Reading the interface of a minibinder against a cyclic nucleotide-binding domain

The surface this binder covers runs from the target's N-terminal segment, across a largely hydrophobic patch of strands and helices, to a polar, arginine-rich region toward the C-terminus. The target is a cyclic nucleotide-binding domain-containing protein from the Telluria group, and the binder is a helical protein of 93 residues. All structures and outcomes here come from prediction, not from measured binding.

Target sequence: MFDESSRCIAPLAVPFSARRGELLQHVGQTSREVFWLTGGVARVGYVSEGGNEVTMRFATESHIANAYEDLLEMRGELPARSFIVAETSVQGFRFDWEQMSMARSEHPVLTAYMTRILEFAVCSQARRFITHTASSAEERLANFRAEYPNLERRISQKVLASYLQITPAYLSQLMRREQDAA

Starting binder: HKLTKKAKEEMIKFVFEKYLLVPEEFWEEAIKKAEKVNTIQDIMNVAYDIKREYLKGLSQEELLESALGVTKRQIEFDPFEVQEELKKIAERN

Backbone model:
């Protein structure tokens, strides 16, 4: 049985699936959907001015796959800053962003719910920022494993290296050192 | 320290009851698989493998309800707090 906030959005849910490599959202896209995953792994990232991808976060079962800033009302009609790509086959539910935005504005309980999610997201991103700016590559890998305990074997080392902001070669070297020390 | 059988069982029960919200009927299978591994990371891999199998058996309405419910639970328990609790379980066993 859905609680009150879930009842406001459940009728808007449309089942979806995507194959590995498919983009759920393109950078610059003006139309937008909210993706709630029930299976698979999605990666959220940005493209720098140099054309390089920067991996921000991952989403798996029971996560919203979007960058949280793209869900703010102030960002609603602006071009998307992030891409969302399926790293494995994915499935879940998609919600039209415009309908979702209207549901939030019409239902205070849903706005309160989304506010609590965003408060958690801000705290989580602040922790990530601190560890990524003050931590060694080894510490960043340990923090990744703590935050995403099931993910390492489900993504490529290239993708993990992108998230850790190190080269794949250095990540491979780091993992060999861990294995040898064990 | 190797994880004791008791620690592994307690870890699975904690994660399924408090964080991943997996029904009790799946707990014994997960505990049995956990007996073959010895790290917290591998315990979590077992837990998520079983979570995914549980989800495969759900209707689309049940899947949506599960996804929304777990999101609300994650507001109360962030992944780093889960890791700290698992470390405490390992230490006391």
């Amino acid at each position: 049985m859905f609680d009150e906030s879930s009842r406001c959005i459940a009728p808007l849910a449309v089942p979806f699936s995507a194959r590995r490599g498919e983009l759920l959202q393109h950078v610059g896209q003006t139309s937008r959907e909210v993706f709630w995953l029930t299976g698979g792994v999605a990666r959220v990232g940005y493209v720098s001015e140099g054309g390089n991808e920067v991996t921000m976060r991952f989403a798996t079962e029971s996560h919203i796959a979007n960058a949280y800033e793209d869900l703010l009302e102030m960002r609603g009609e602006l071009p998307a800053r992030s891409f969302i790509v399926a790293e494995t086959s994915v499935q879940g539910f998609r919600f039209d962003w415009e309908q979702m935005s209207m549901a939030r504005s019409e239902h205070p309980v849903l706005t309160a719910y989304m506010t609590r999610i965003l408060e958690f997201a801000v705290c989580s991103q602040a922790r990530r920022f601190i560890t990524h700016t003050a931590s060694s590559a080894e510490e960043r890998l340990a923090n990744f494993r703590a935050e995403y305990p099931n993910l390492e074997r489900r993504i490529s080392q290239k993708v993990l290296a992108s998230y850790l902001q190190i080269t794949p070669a250095y990540l491979s070297q780091l993992m060999r050192r861990e294995q040898d020390a064990a | 320290h190797k994880l004791t059988k008791k620690a592994k069982e307690e870890m699975i029960k904690f994660v399924f009851e408090k964080y991943l919200l997996v029904p009790e009927e799946f707990w014994e299978e997960a505990i049995k698989k956990a007996e073959k591994v010895n790290t917290i990371q591998d315990i979590m891999n077992v837990a998520y493998d079983i979570k995914r199998e549980y989800l495969k058996g759900l209707s689309q309405e049940e899947l949506l309800e599960s996804a929304l419910g777990v999101t609300k639970r994650q507001i109360e328990f962030d992944p780093f707090e889960v890791q700290e609790e698992l470390k405490k379980i390992a230490e006391r066993n």

The binder's fourth helix lays Leu63, Leu64 and Leu68 on the hydrophobic patch, which includes target Phe2, Trp36 and Phe93. Its third helix covers the area around target Pro149 and Arg153, and its fifth meets target Ala146 and Glu147. Each candidate makes one or more swaps in the baseline, the best binder so far, and replaces it only by ranking better.

The first candidate is Ala67Ser. This fourth-helix alanine lightly brushes target Trp36, Leu37, Thr38 and Ser62. The swap ranks worse and is dropped. Serine rests against target Trp36 but finds no hydrogen bond across the interface, so the likely cost is taking a hydroxyl out of water without giving it a partner.

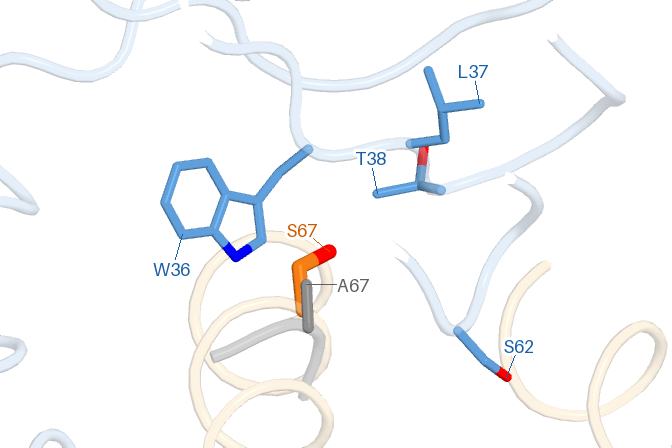
Ala67Ser is shown with the old side chain in gray, the new one in orange, and target Trp36, Leu37, Thr38 and Ser62 in blue. Dashes in these pictures mark polar contacts in a single prediction; some don't hold up in repeat predictions, and the text doesn't count them.

Arg52Leu/Ala67Asn/Asp78Pro changes that alanine along with two charged residues. Binder Arg52, in the third helix, lies against target Glu61 and Arg154, while the loop residue Asp78 touches target Phe120 and forms a salt bridge with Arg127. The predicted loss is large. The binder can no longer be placed reliably, so the new contacts are unknown. Removing the salt bridge may contribute, but no single swap can be blamed.

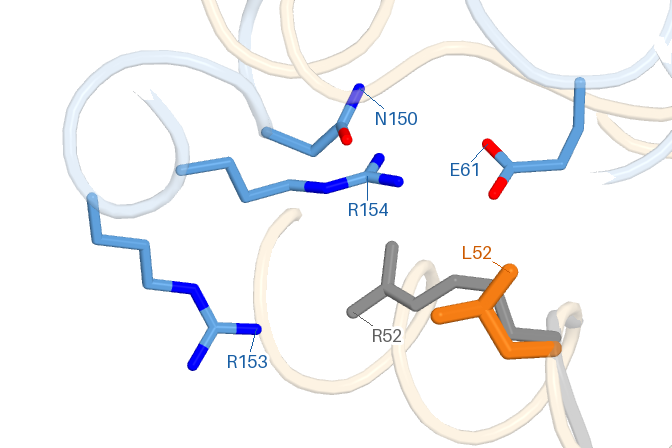
Arg52Leu is laid onto the earlier pose, beside target Glu61, Asn150, Arg153 and Arg154.

Gln83Arg alters a fifth-helix residue that rests on target Ala146. Predicted affinity increases, and Arg83 enters the baseline. The arginine keeps the same contact, while binder Gln41 moves its hydrogen bond from target Glu152 to the backbone of Pro149, and binder Thr71 loses touch with target Ile117. These shifts do not clearly explain the gain.

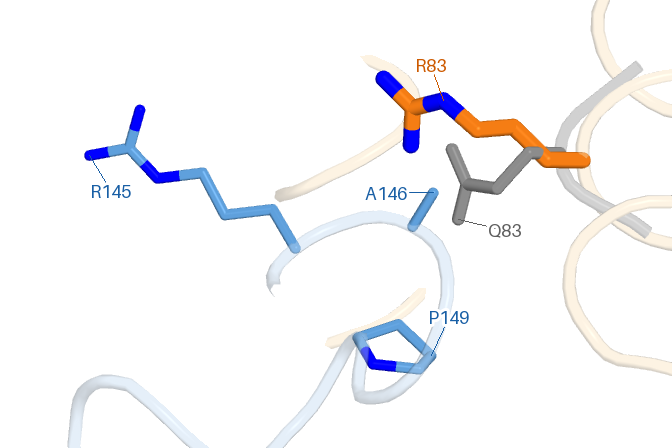
Gln83Arg appears with target Arg145, Ala146 and Pro149.

In Lys51His/Arg73Gln/Gln74Ser, the first two residues have no lasting contact with the target, whereas binder Gln74 hydrogen-bonds to target His63. The candidate ranks better, and all three swaps carry forward. His51 grazes target Glu61 and Ser62, Gln73 stays clear, and Ser74 just reaches target Phe120. Binder Thr71 also regains target Ile117. A smaller residue at 74 may let the fourth helix settle, though the credit cannot be divided.

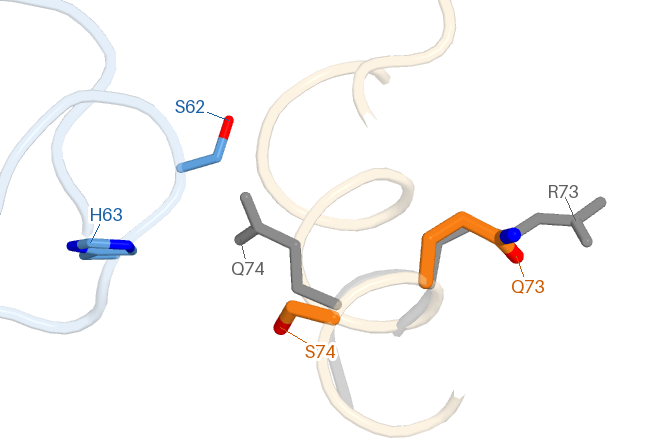
Gln74Ser and Arg73Gln are shown near target Ser62 and His63.

Glu65Trp replaces a fourth-helix glutamate that lies against target Met1 and Phe2 and hydrogen-bonds to their backbone. Predicted affinity is far lower. Tryptophan makes no stable target contact, and the binder adopts a different pose. An indole ring cannot accept hydrogen bonds as a carboxylate does, so the swap probably releases an anchor at the target's N-terminus.

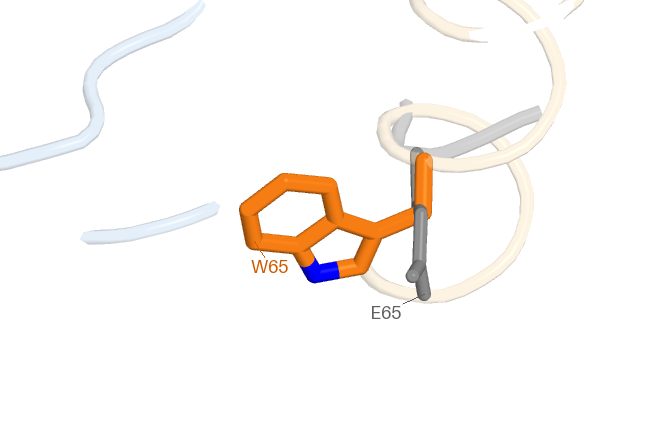
Glu65Trp is shown with the old binder laid onto the new pose and no target residue near enough to draw.

Arg52Lys/Gln60Met/Glu65Thr changes the same glutamate and two other contacts. In the baseline, Arg52 hydrogen-bonds to target Asn150 besides touching Glu61 and Arg154, and binder Gln60 sits on target Pro15 and Phe93. This candidate ranks far worse. No dependable model of the complex emerges. Losing the glutamate is a plausible cause, although the other swaps may share in it.

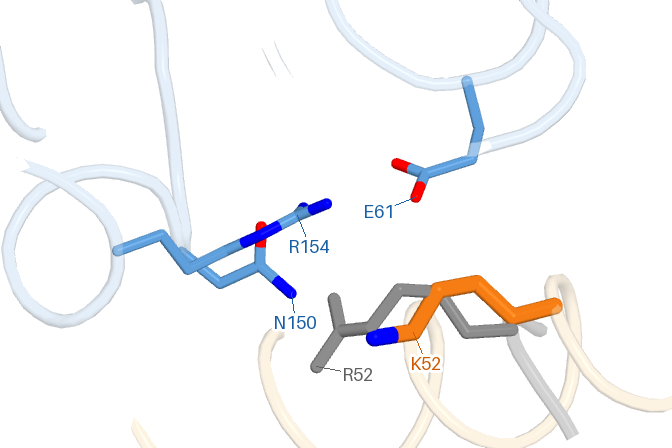
Arg52Lys appears with target Glu61, Asn150 and Arg154.

Glu65Asp keeps the negative charge facing target Met1 and Phe2 and shortens the side chain by one carbon. The swap is predicted to be very harmful. Aspartate hydrogen-bonds to target Ser6 instead, and binder Leu68 loses both its contact with target Ile9 and its backbone hydrogen bond to target Tyr113. Charge alone seems insufficient: the carboxylate apparently has to reach the N-terminal backbone.

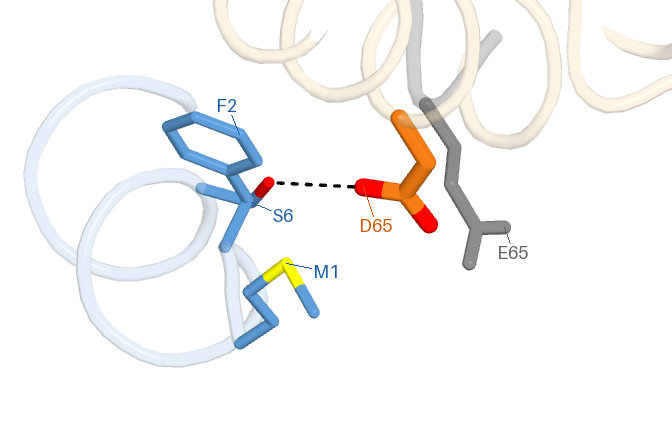
Glu65Asp is drawn beside target Met1, Phe2 and Ser6.

Lys72Arg concerns a fourth-helix lysine that forms a salt bridge with target Asp3 and leans on Tyr113. Predicted affinity is about the same, so the baseline keeps lysine. Arginine preserves both interactions and adds a hydrogen bond to target Ser5. That bond may do little more than replace one with water.

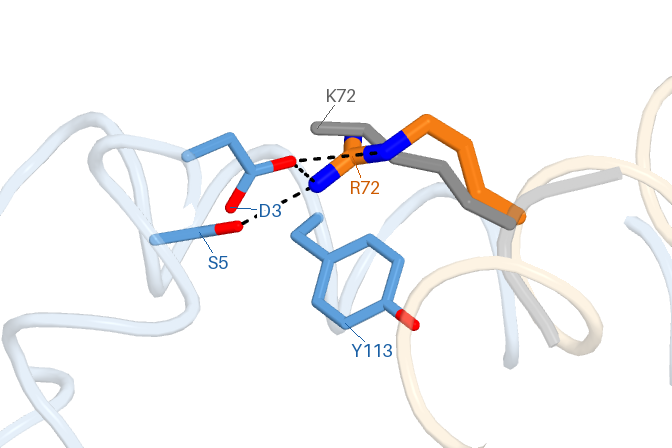
Lys72Arg is shown with target Asp3, Ser5 and Tyr113.

Gln60Arg changes the residue lying on target Pro15 and Phe93, near the start of the fourth helix. The result is a predicted loss. Arginine touches the same partners, so the contacts offer no clear explanation. Possibly a full charge is less welcome than a neutral amide beside these nonpolar rings.

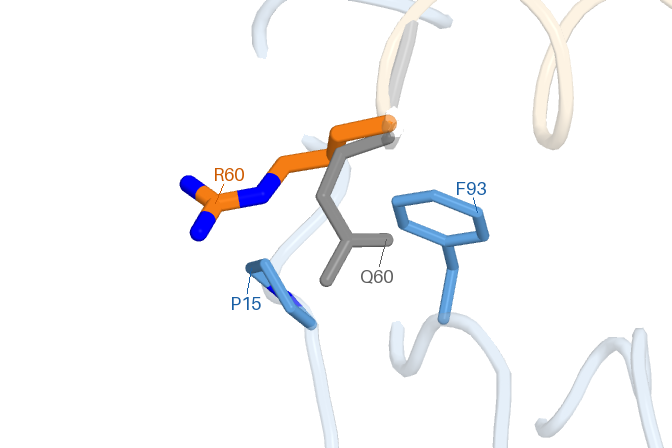
Gln60Arg appears beside target Pro15 and Phe93.

Lys72Leu puts a hydrophobic side chain where lysine meets target Asp3 and Tyr113. It is predicted to be harmless but brings no gain, and the baseline stands. Leucine gives up the salt bridge and lies against target Phe2 and Tyr113. Nearby, binder Leu68 gains target Tyr113, while binder Leu64 loses target Phe2 and Ala13. The salt bridge appears replaceable, perhaps because new packing offsets it. All three residues tried at 72 share the tyrosine contact.

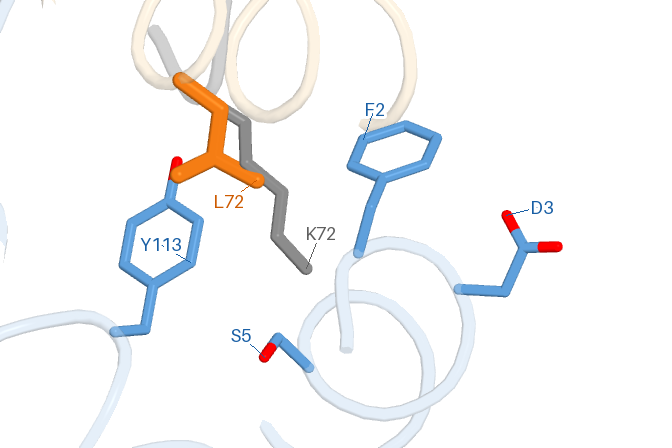
Lys72Leu is drawn with target Phe2, Asp3, Ser5 and Tyr113.

Asn45Tyr/Arg52Asn/Phe80Glu acts on the polar end of the site. Binder Asn45 skims target Asn150 and Arg153, binder Arg52 meets target Glu61, Asn150 and Arg154, and binder Phe80 covers target Arg127, Ala146 and Glu147. Predicted affinity decreases. Tyr45 adds packing and hydrogen bonds to the backbone of target Glu152 and Arg153, and Glu80 forms a salt bridge with target Arg127, but Asn52 retains only a faint contact with target Glu61. The new polar interactions may not repay the loss of the long arginine and the aromatic ring.

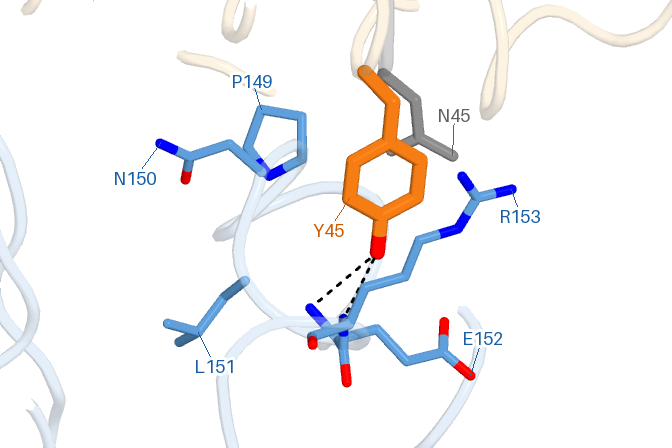
Asn45Tyr is shown against the target stretch from Pro149 to Arg153.

Val70Asn/Ser74Phe/Phe80Glu combines the same phenylalanine swap with two in the fourth helix, where Val70 rests on target Ser62 and Ser74 grazes target Phe120. A large predicted loss follows. Asn70 has no persistent partner, Phe74 meets target His63, and Glu80 scarcely reaches target Arg127. Binder Thr71 also loses its packing against target Trp36 and its hydrogen bond to the backbone of Ser62, suggesting that the swaps together unseat this part of the helix.

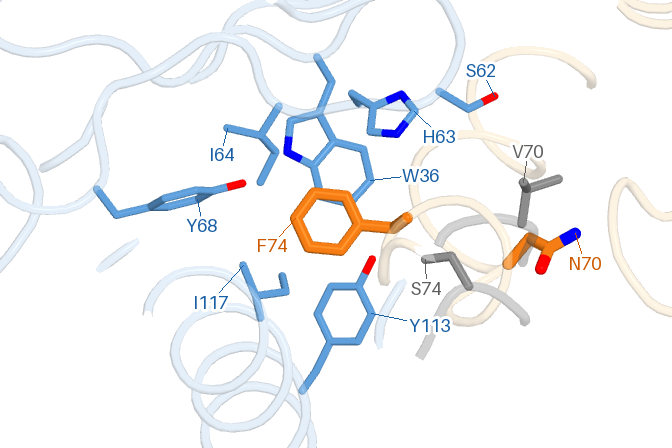
Ser74Phe and Val70Asn are shown with the old binder laid onto the new pose, among target residues including Trp36, Ser62 and His63.

Val70Ile adds a single carbon to the side chain touching target Ser62. It ranks far worse. Isoleucine keeps that contact, but hydrogen bonds disappear between binder Arg52 and target Asn150, and between binder Glu65 and the backbone of target Phe2. The spot may be tight enough that a little extra bulk shifts the binder and disturbs distant interactions.

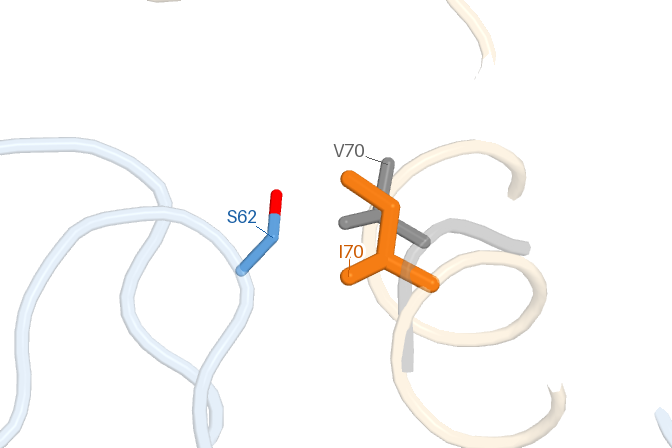
Val70Ile appears next to target Ser62.

Met44Arg replaces a third-helix methionine lying on target Pro149. The swap is predicted to be helpful and joins the baseline. Arginine still covers the proline and also hydrogen-bonds to the backbone of target Ala146, while binder Gln41 recovers its bond to the backbone of target Pro149. Arginine probably suits this spot because its hydrocarbon stem packs as methionine does, while its tip can donate to a backbone carbonyl.

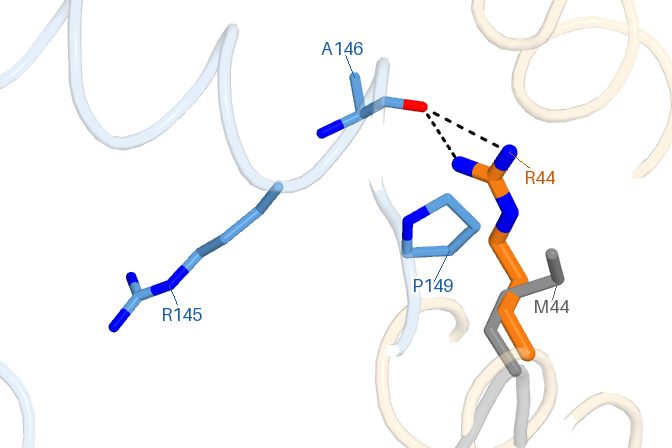
Met44Arg is drawn with target Arg145, Ala146 and Pro149.

Leu64Arg/Ala67Ile/Arg83Val changes a leucine set among target Phe2, Ala10, Ala13 and Phe93, the alanine near target Trp36, and the arginine on target Ala146. Predicted affinity decreases sharply. Arg64 keeps only target Ala10 and Phe93, Ile67 presses on target Trp36 and Thr38, and Val83 still touches target Ala146. Putting a charge into the hydrophobic patch is a likely cost, though this candidate does not isolate it.

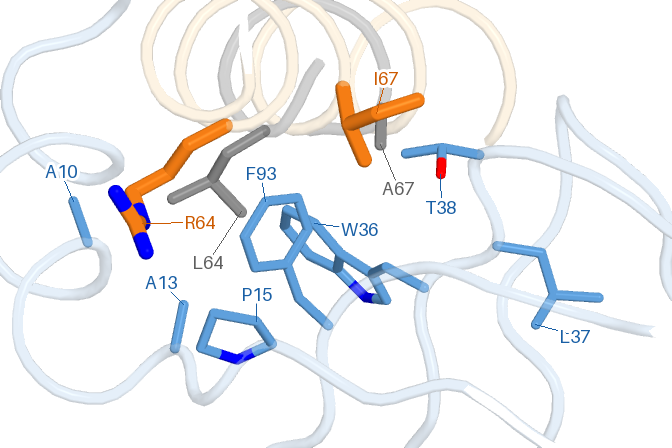
Leu64Arg and Ala67Ile appear among target residues including Ala10, Ala13, Trp36, Thr38 and Phe93.

Ala67Gly removes the methyl group that brushes target Trp36, Leu37, Thr38 and Ser62. Predicted affinity is lower. Glycine remains marginally in touch with target Trp36 and Ser62, but binder Leu64 and Leu68 both lose target Phe2, and Leu68 also loses target Ile9. Glycine may loosen the helix and leave a small gap. Together with the serine result, this suggests that the position favors a small, nonpolar helix former.

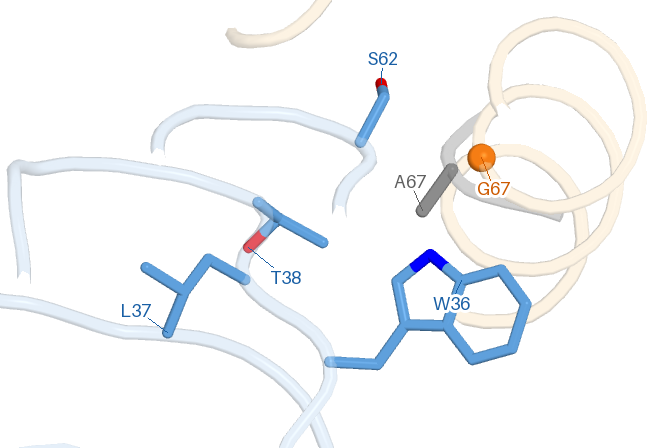
Ala67Gly is shown with target Trp36, Leu37, Thr38 and Ser62.

Asp49Ser/Leu63Val/Ala67Ile changes the same alanine, an aspartate that hydrogen-bonds to target Asn150 and forms a salt bridge with Arg153, and a leucine resting on target Thr38 and Phe93. The combination is predicted to be very harmful. Ser49 hardly reaches target Asn150, Val63 keeps the leucine's partners, and Ile67 contacts target Trp36, Thr38, Ser62 and Phe93. Binder Asn45 and Arg52 both lose their hydrogen bonds to target Asn150. The broken polar network, crowding at 67, or both could be responsible.

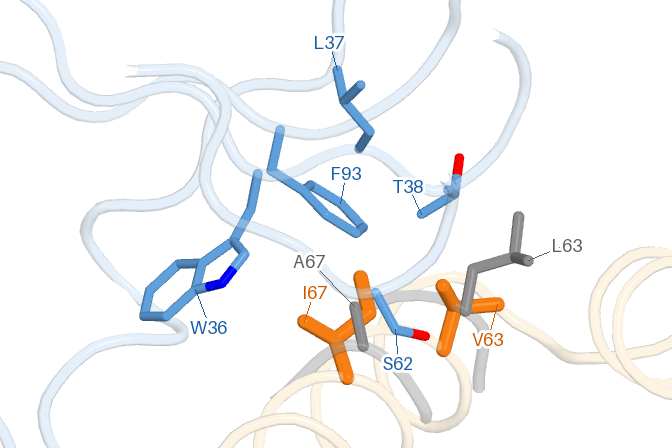
Ala67Ile and Leu63Val are drawn with target Trp36, Leu37, Thr38, Ser62 and Phe93.

The best design overall carries Met44Arg/Lys51His/Arg73Gln/Gln74Ser/Gln83Arg. It ranks far better than the starting binder, and its interface is predicted with confidence.

Final binder: HKLTKKAKEEMIKFVFEKYLLVPEEFWEEAIKKAEKVNTIQDIRNVAYDIHREYLKGLSQEELLESALGVTKQSIEFDPFEVREELKKIAERN

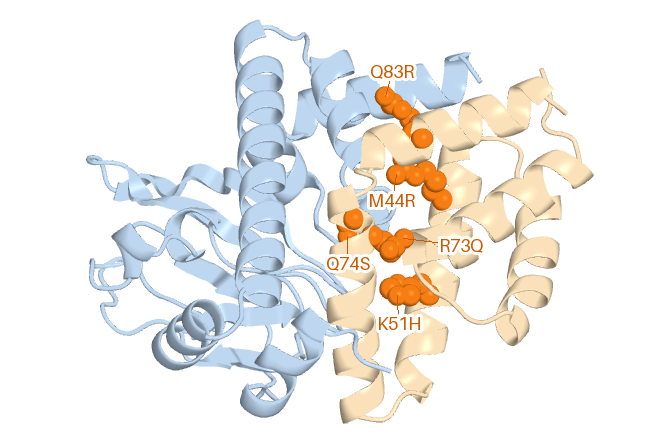
The final complex shows the target in pale blue and the binder in pale orange, with side chains that differ from the start as orange spheres.

Against this target, the predictions favor a closely fitted fourth helix. Binder Leu63, Leu64 and Leu68 cover the hydrophobic patch, and Thr71 hydrogen-bonds to target Trp36 and the backbone of Ser62, although none of these four is tested alone. Single swaps support glutamate at binder position 65, long enough to reach the target's N-terminal backbone, along with alanine at 67, valine rather than isoleucine at 70, and glutamine rather than arginine at 60. Position 72 is more forgiving, accepting lysine, arginine or leucine against target Tyr113.

At the polar end, the predictions favor arginine at binder positions 44 and 83, both near target Ala146. The best model also retains the network joining binder Asn45, Asp49 and Arg52 to target Asn150 and Arg153, and keeps binder Asp78 and Phe80 against target Arg127. Binder His51, Gln73 and Ser74 are favored as a group. The clearest changes to avoid are shortening Glu65 or making it aromatic, enlarging Val70, and making Ala67 polar or flexible. The combined swaps also caution against bulk at 67, a charge at 64, and replacing Arg52 or Phe80.